Fitting a minibinder to an actinomycete methyltransferase

The binder covers a broad surface of its target, a methyltransferase domain-containing protein from Actinomycetes. That surface takes in a helix near the N-terminus, a histidine and tryptophan pair, and a loop with flanking helices near the C-terminus.

The target sequence: MPTPLPPPPDQPHQPQAHQPHQARLIAESFGTDAERYDRARLRYPDALVSRITESVPGPPEPDILDVGCGTGIAARQFLAAGGRVLGVEPDARMAELARRLGVDVDVARFEEWDPAGREFDAVVAGTAWHWIDPVAGAAKAARVLRPGGRLAPFWHVFQLPPRLAQAVADLCERVLPDAPFDFRSALTRPALATSQTLFDKAADGIRKAGGFGEPEQWRYDWEHTYTRDEFDQMPTQGAFTRVPPDRLAQVLEGVGAAVDAMGGTFTMPYTTVAVTATRNGASGTGP

The starting minibinder, 93 residues long: MADLNLGDDQALLAQILVKKPGKKPKLLRQIIDAKDGDEADKAIDELVRGIYKLFPDAEIKVMVMLVRLNPDDPDDFSPLPGDPEVVPVKKPR

In silico complex, binder last:
Amino acid sequence: MPTPLPPPPDQPHQPQAHQPHQARLIAESFGTDAERYDRARLRYPDALVSRITESVPGPPEPDILDVGCGTGIAARQFLAAGGRVLGVEPDARMAELARRLGVDVDVARFEEWDPAGREFDAVVAGTAWHWIDPVAGAAKAARVLRPGGRLAPFWHVFQLPPRLAQAVADLCERVLPDAPFDFRSALTRPALATSQTLFDKAADGIRKAGGFGEPEQWRYDWEHTYTRDEFDQMPTQGAFTRVPPDRLAQVLEGVGAAVDAMGGTFTMPYTTVAVTATRNGASGTGP
Amino acid sequence: MADLNLGDDQALLAQILVKKPGKKPKLLRQIIDAKDGDEADKAIDELVRGIYKLFPDAEIKVMVMLVRLNPDDPDDFSPLPGDPEVVPVKKPR
């Protein structure tokens, strides 16, 4: 008499009739949370946007390429400033959201993107340029920029306020005593000084690519006061992606308690830094 | 999970949506330090169990994707091409 096979213990679940539907609904819920995440993302200083748009020759409506535009945060600021903006974004879901928010987007990696004969007065990149080869990226920017146009990648540099940074470091040392990652160093060292390597790589890439004037840095200091609600809705980022899986919920709960102990808000200082150069006017005019 | 063959600048990122009753959903992101799919599955199970230990009434959804790591900042990453994969979640007893 044949004996029925026992179900395999602790094996991956076999597909059910509704498994593809459930997987699609779950994946879509992550996309909906991307829209909520986008609303909490920080904008860039209006003074930086104005300075870029005013630094280029030609008519008052400059053509602007936003490299790695994401959901279009920077692109929408340039649109509001009167620019004509095209985004280039490799992630189709980010691009779709940007398009729904009014940004024209080509879905591509910048390195593989076909300009199709289009030229620009400015090439910008908000928190994206460090993913691109700095020499090849600058060389491609030079090819699509009109003479006198501007390349301007930029980033936010931030550091938790000292009281919160110390409280979070203390928490991590208590909860994660054996972790190989130095949370205190990551949370308390001067962020602007440690970010200088990032800016130097971008500047050196511009110099090596040729076709630009000498790169310079533009800096804009500002702050943002986070409520507990804004903090709770932010995805886990940075050093917290290194927290051991069985401790993550405990660490995050402790960080929330530290914010509550400060009265439920905290003010984060930011510096936005652009590394920027003007496209030379010599002989390189045209396609 | 299938065999992983990650380059030196690649990792698996777990995205975890945690919905506590009466609360807005929170998105958690965790780099999975794993050599293969079995290690990745184990790490994801421990993460989910840790969340349920603190929040037994939460609804949890998990999705994984490949990411490229920034060689100058191992906490910085960007998505690689390809569809993310939904991971089934079992609520512990």

Nothing here is measured in the lab: all structures and binding effects are computational predictions. Each trial changes the working design, the best binder so far, and is compared with it.

1. What does L47->A do to the binder's helix, where leucine rests against target P245 and L248? The variant is predicted to bind more tightly and becomes the working design. Alanine still touches P245, and binder I16, L28 and Q30 now reach it too. The smaller side chain probably lets the proline settle closer to the binder's strands.

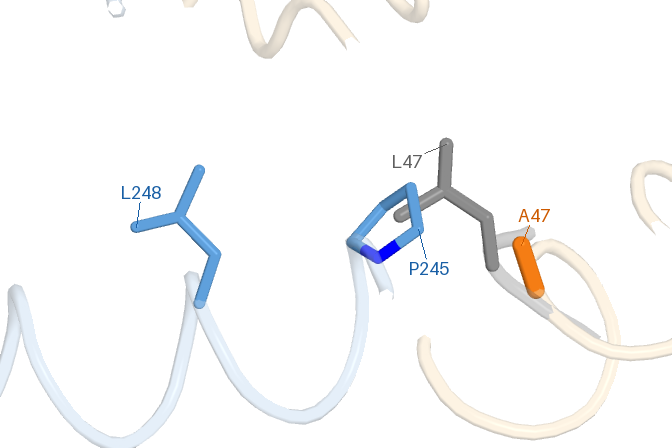
L47->A beside target P245 and L248, with the old side chain gray, the new one orange and target residues blue. Dashes in these pictures mark polar contacts in a single prediction; some don't hold up in repeat predictions, and the text doesn't count them.

2. Can L17->E put a charge where a strand leucine meets target F30? This change is predicted to be harmful. Glutamate keeps that contact and forms a salt bridge with target R36, but binder L27 loses F30. The aromatic ring seems to prefer a nonpolar neighbor.

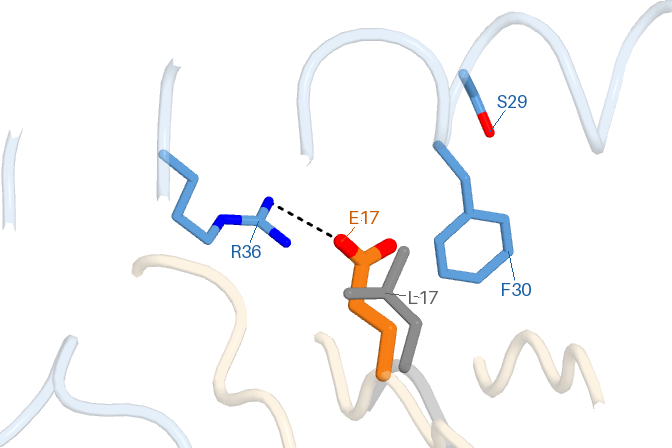
L17->E near target S29, F30 and R36.

3. How do L27->K, L54->N, D75->W and S78->Y fare together? On the target, L27 touches F30, L54 meets D246 and Q250, D75 pairs with R242, and S78 touches W131. The combination underperforms badly in silico. The binder shifts, K27 pairs with target D33, and the new rings reach target F181 and P90, but N54 makes little contact. Losing both leucines may outweigh the gains.

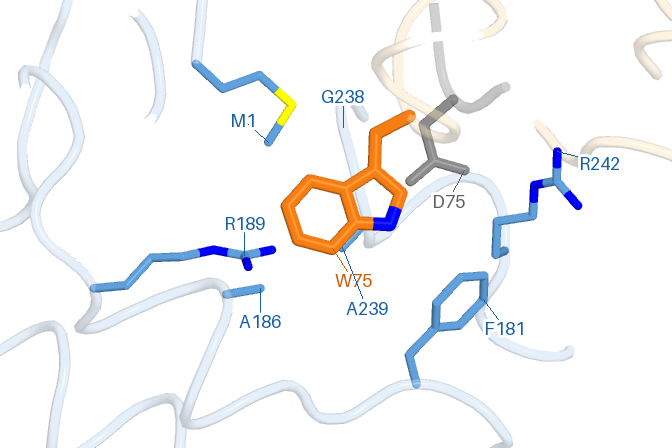
D75->W among target F181, A186, G238, A239 and R242.

4. What about Q15->F, at a strand glutamine that only grazes target F30 and D33? Predicted binding is weaker. The ring finds target Q22 and I26 instead, while the binder moves and its K61 loses a hydrogen bond to target S29. Accommodating the ring apparently disturbs existing contacts.

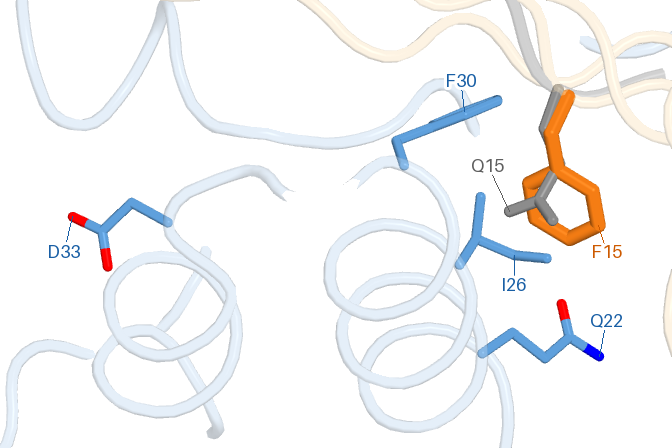
Q15->F with target Q22, I26, F30 and D33.

5. What follows from K20->S, L27->D, A47->N and K61->L? The old residues respectively pair with target E253, touch F30, touch P245 and hydrogen-bond to S29. This variant is predicted to bind far more weakly. Binder D27 pairs with target R36, but the E253 and S29 bonds vanish and the binder shifts. Disruption around F30 is one plausible cause.

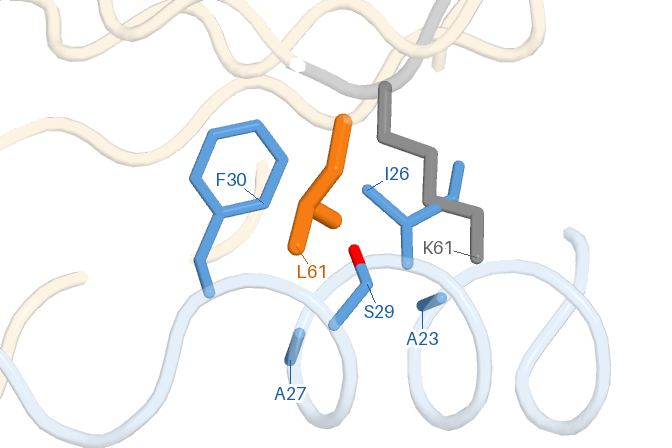
K61->L beside target I26, A27, S29 and F30.

6. How about I51->L, on the helix against target P245 and D246, with S78->M, on a strand against target W131? The pair outperforms the working design in silico, and both changes are kept. Their partners stay the same, so the contacts do not explain the gain. Either side chain may simply fit more snugly.

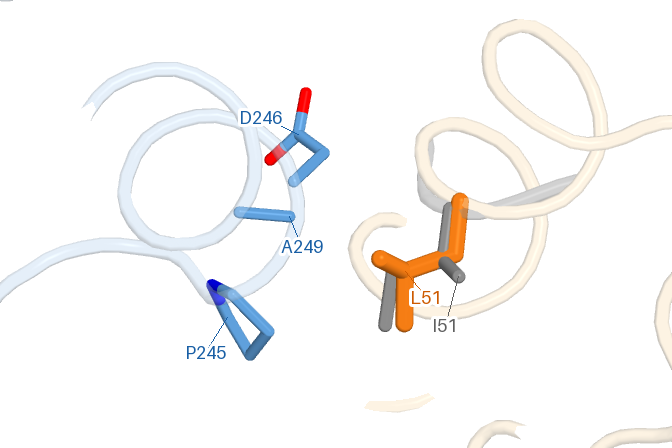
I51->L near target P245, D246 and A249.

7. What happens with I31->W and P84->L? Binder I31 lies against target T241 and R242, sharing a backbone hydrogen bond with T241, while P84, in a loop, has no lasting partner. The changes are predicted to be very harmful. Tryptophan adds a bond to T241 and leucine makes scant contact, but the binder moves and its L28 loses target P245 and L248. The bulky ring may displace the strand.

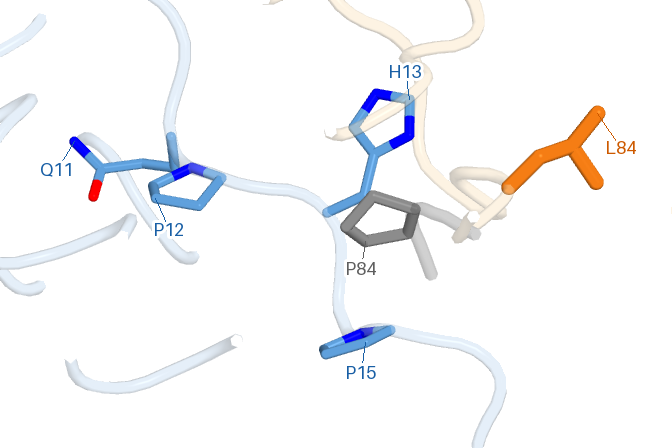
P84->L near target Q11, P12, H13 and P15.

8. Can Q30->V and M78->T stand in for strand residues touching target P245 and W131, respectively? The variant underperforms in silico. Both contacts survive, but binder R68 loses W131. Short, branched threonine may support that patch less well than flexible methionine, though valine could share the blame.

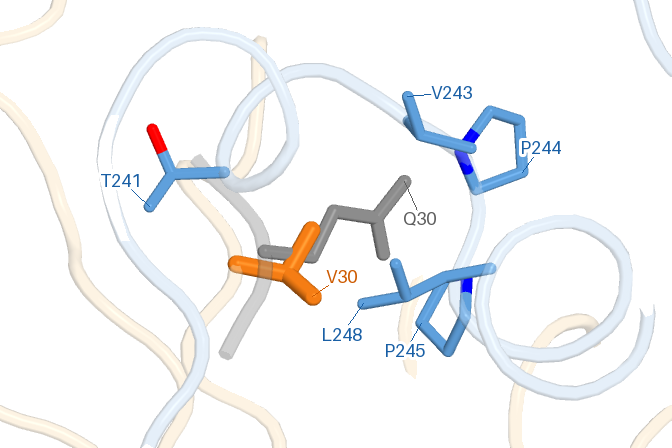
Q30->V beside target T241, V243 and P245.

9. What do L17->S, D76->M, M78->I and L80->Y bring? Binder L17 touches target F30, D76 hydrogen-bonds to target H130, M78 meets target W131, and L80 has no regular partner. Binding is predicted to weaken. The first three keep their neighbors and Y80 finds none, but the H130 hydrogen bond goes and binder R68 again loses W131. Those losses may account for the decline.

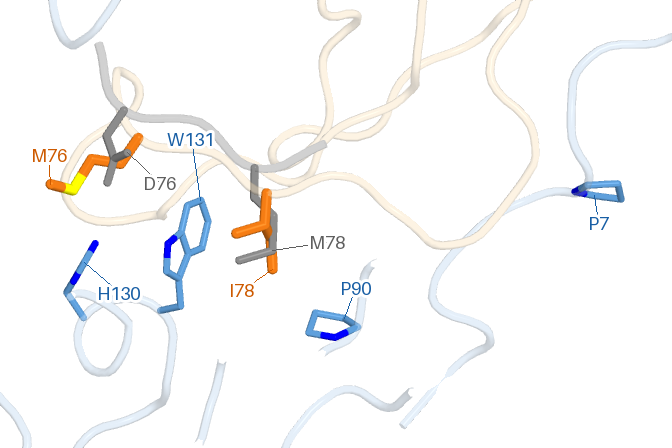
D76->M and M78->I with target P90, H130 and W131.

10. What if D75->F replaces the loop aspartate that touches target G238 and A239 and forms a salt bridge with R242? The change is predicted to be harmless but no real help, so it is not kept. Phenylalanine contacts the same residues plus target F181. The added nonpolar contact appears to roughly repay the lost salt bridge.

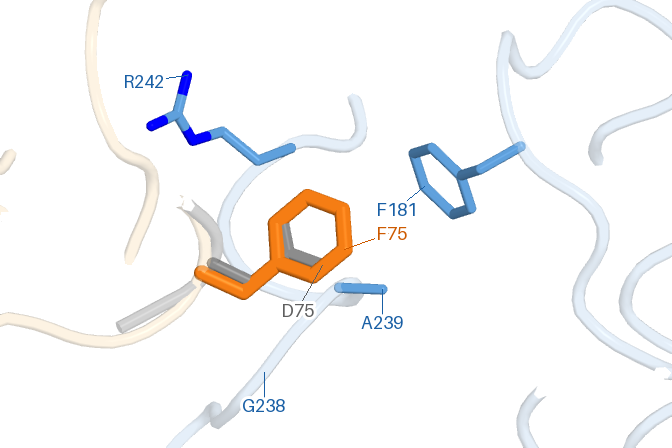
D75->F among target F181, G238, A239 and R242.

11. How does Q30->P fare alongside M78->T, again at the contacts with target P245 and W131? This pair is predicted to bind more weakly. Both partners remain, while binder R68 loses W131, as it has with each replacement of M78. Proline also suits strands poorly, so either change could be responsible.

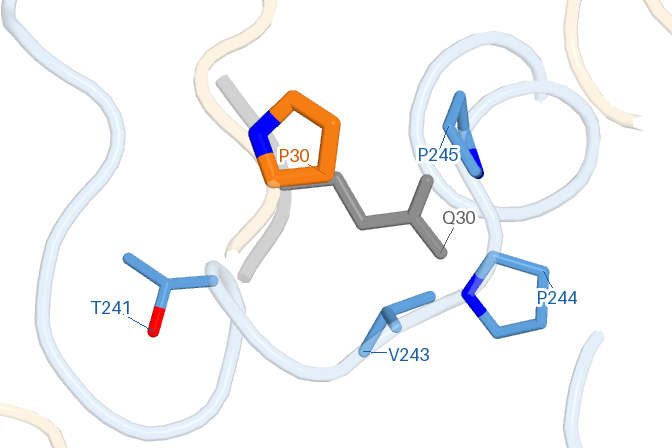
Q30->P near target T241, V243, P244 and P245.

12. What comes of R29->Q, I31->Y, N70->V and P84->Y? Binder R29, I31 and N70 contact target T236, T241 and W131, respectively, while P84 is free. The set underperforms by a wide margin in silico. The strand's hydrogen bonds persist and Y84 reaches target L25 and R93, but V70 only brushes W131 and the binder shifts. As in trial 7, extra bulk at 31 or 84 may be responsible.

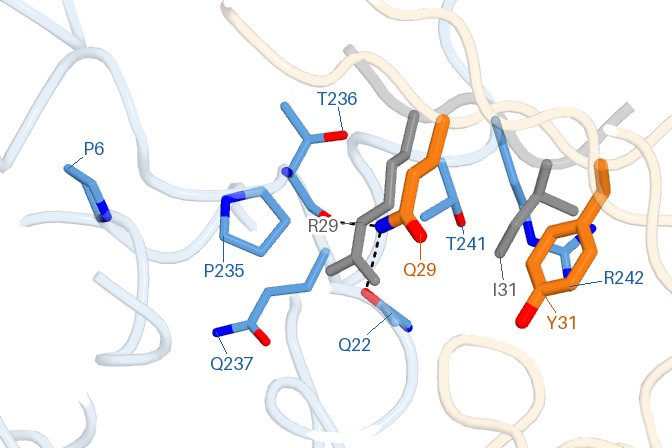
R29->Q and I31->Y along target T236, T241 and R242.

13. And L17->I, A47->V, D72->N and V86->R? On the target, L17 touches F30, A47 meets P245, D72 pairs with K201, and V86 rests on A23 and I26. Predicted binding is far weaker. The binder moves, I17 meets target S29, and V47 keeps P245. The salt bridge disappears and R86 leaves valine's nonpolar patch, both plausible costs.

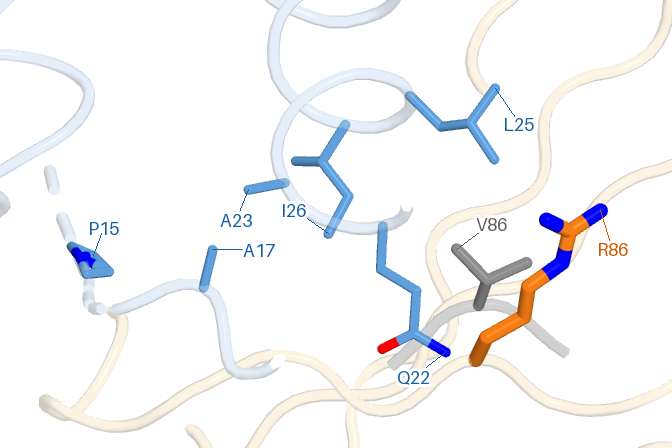
V86->R near target A23, L25 and I26.

14. What does L51->Y do where the helix meets target P245 and D246? On its own, it is predicted to be very harmful. Tyrosine contacts target A249 instead, and binder I16 and L28 both lose P245. The ring is probably too large for the cluster around that proline.

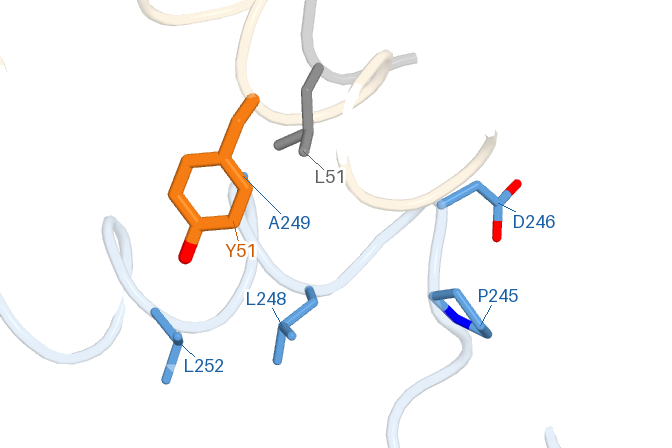
L51->Y beside target P245, D246, L248 and A249.

15. How do Q30->H, F55->Y, N70->H and D75->F combine, at residues contacting target P245, A249, W131 and R242, respectively? The variant is predicted to bind more tightly, and all four carry forward. H30 hydrogen-bonds to the target backbone at T241 and V243, H70 does so at H130, and Y55 bonds to target E253. F75 again reaches target F181. Since D75->F alone is neutral, the new hydrogen bonds are a likely source of the gain, though none is tested separately.

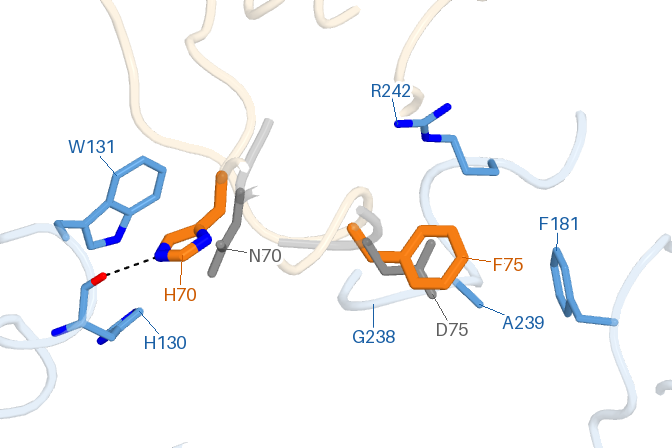
D75->F and N70->H with target H130, W131, F181 and R242.

16. What is the effect of K24->L, L54->P, F75->L and L80->K? On the target, K24 skims D229 and Q233, L54 touches D246 and Q250, F75 lies by F181, and the backbone of L80 bonds to R93. The result underperforms in silico. Binder L24 meets Q233 and L75 keeps the ring's partners, but P54 and K80 make little contact and the binder shifts. Proline may distort the helix.

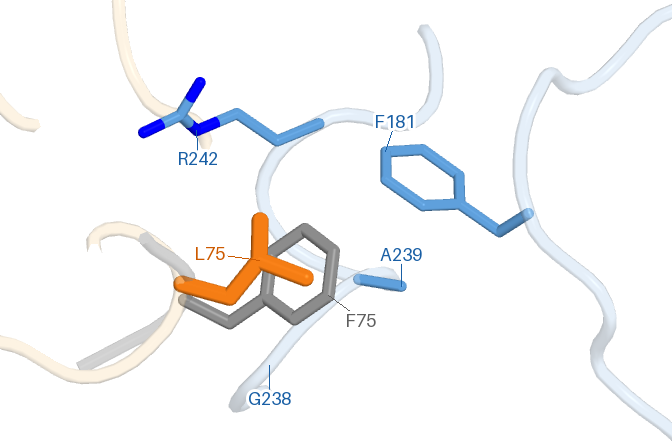
F75->L among target F181, G238, A239 and R242.

The best design is the one from trial 15, which far outperforms the start in silico and has a confidently predicted interface. It carries Q30->H, L47->A, I51->L, F55->Y, N70->H, D75->F and S78->M.

The final sequence: MADLNLGDDQALLAQILVKKPGKKPKLLRHIIDAKDGDEADKAIDEAVRGLYKLYPDAEIKVMVMLVRLHPDDPFDFMPLPGDPEVVPVKKPR

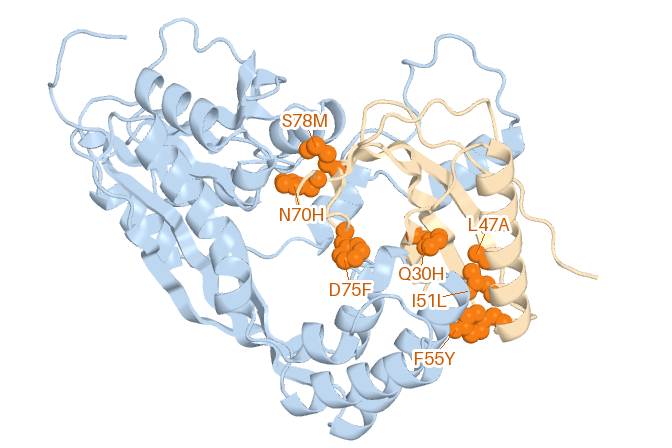
The final complex, with the target pale blue, the binder pale orange and side chains that differ from the start as orange spheres.

So what does this target want? The predictions favor a close fit around target P245, with a small alanine at binder position 47 and aliphatic side chains at 16, 28 and 51. Beside that cluster, binder R29, H30 and I31 hydrogen-bond along the target loop from T236 to V243. Target F30 is best served by nonpolar neighbors, here binder L17, L27 and M63, with K61 and V86 on the same target helix.

At target H130 and W131, the favored design offers methionine at 78 and hydrogen-bonding side chains at 70 and 76. Binder K20 and Y55 engage target E253, and binder D72 pairs with target K201. These preferences come from grouped changes and are less certain. Position 75 accepts either aspartate or phenylalanine.

The predictions argue against large rings at binder positions 15 and 51, and against glutamate at 17. More tentatively, they disfavor charge at 27 or 86, bulk at 31 or 84, threonine or isoleucine at 78, and proline within the contacting strand or helix.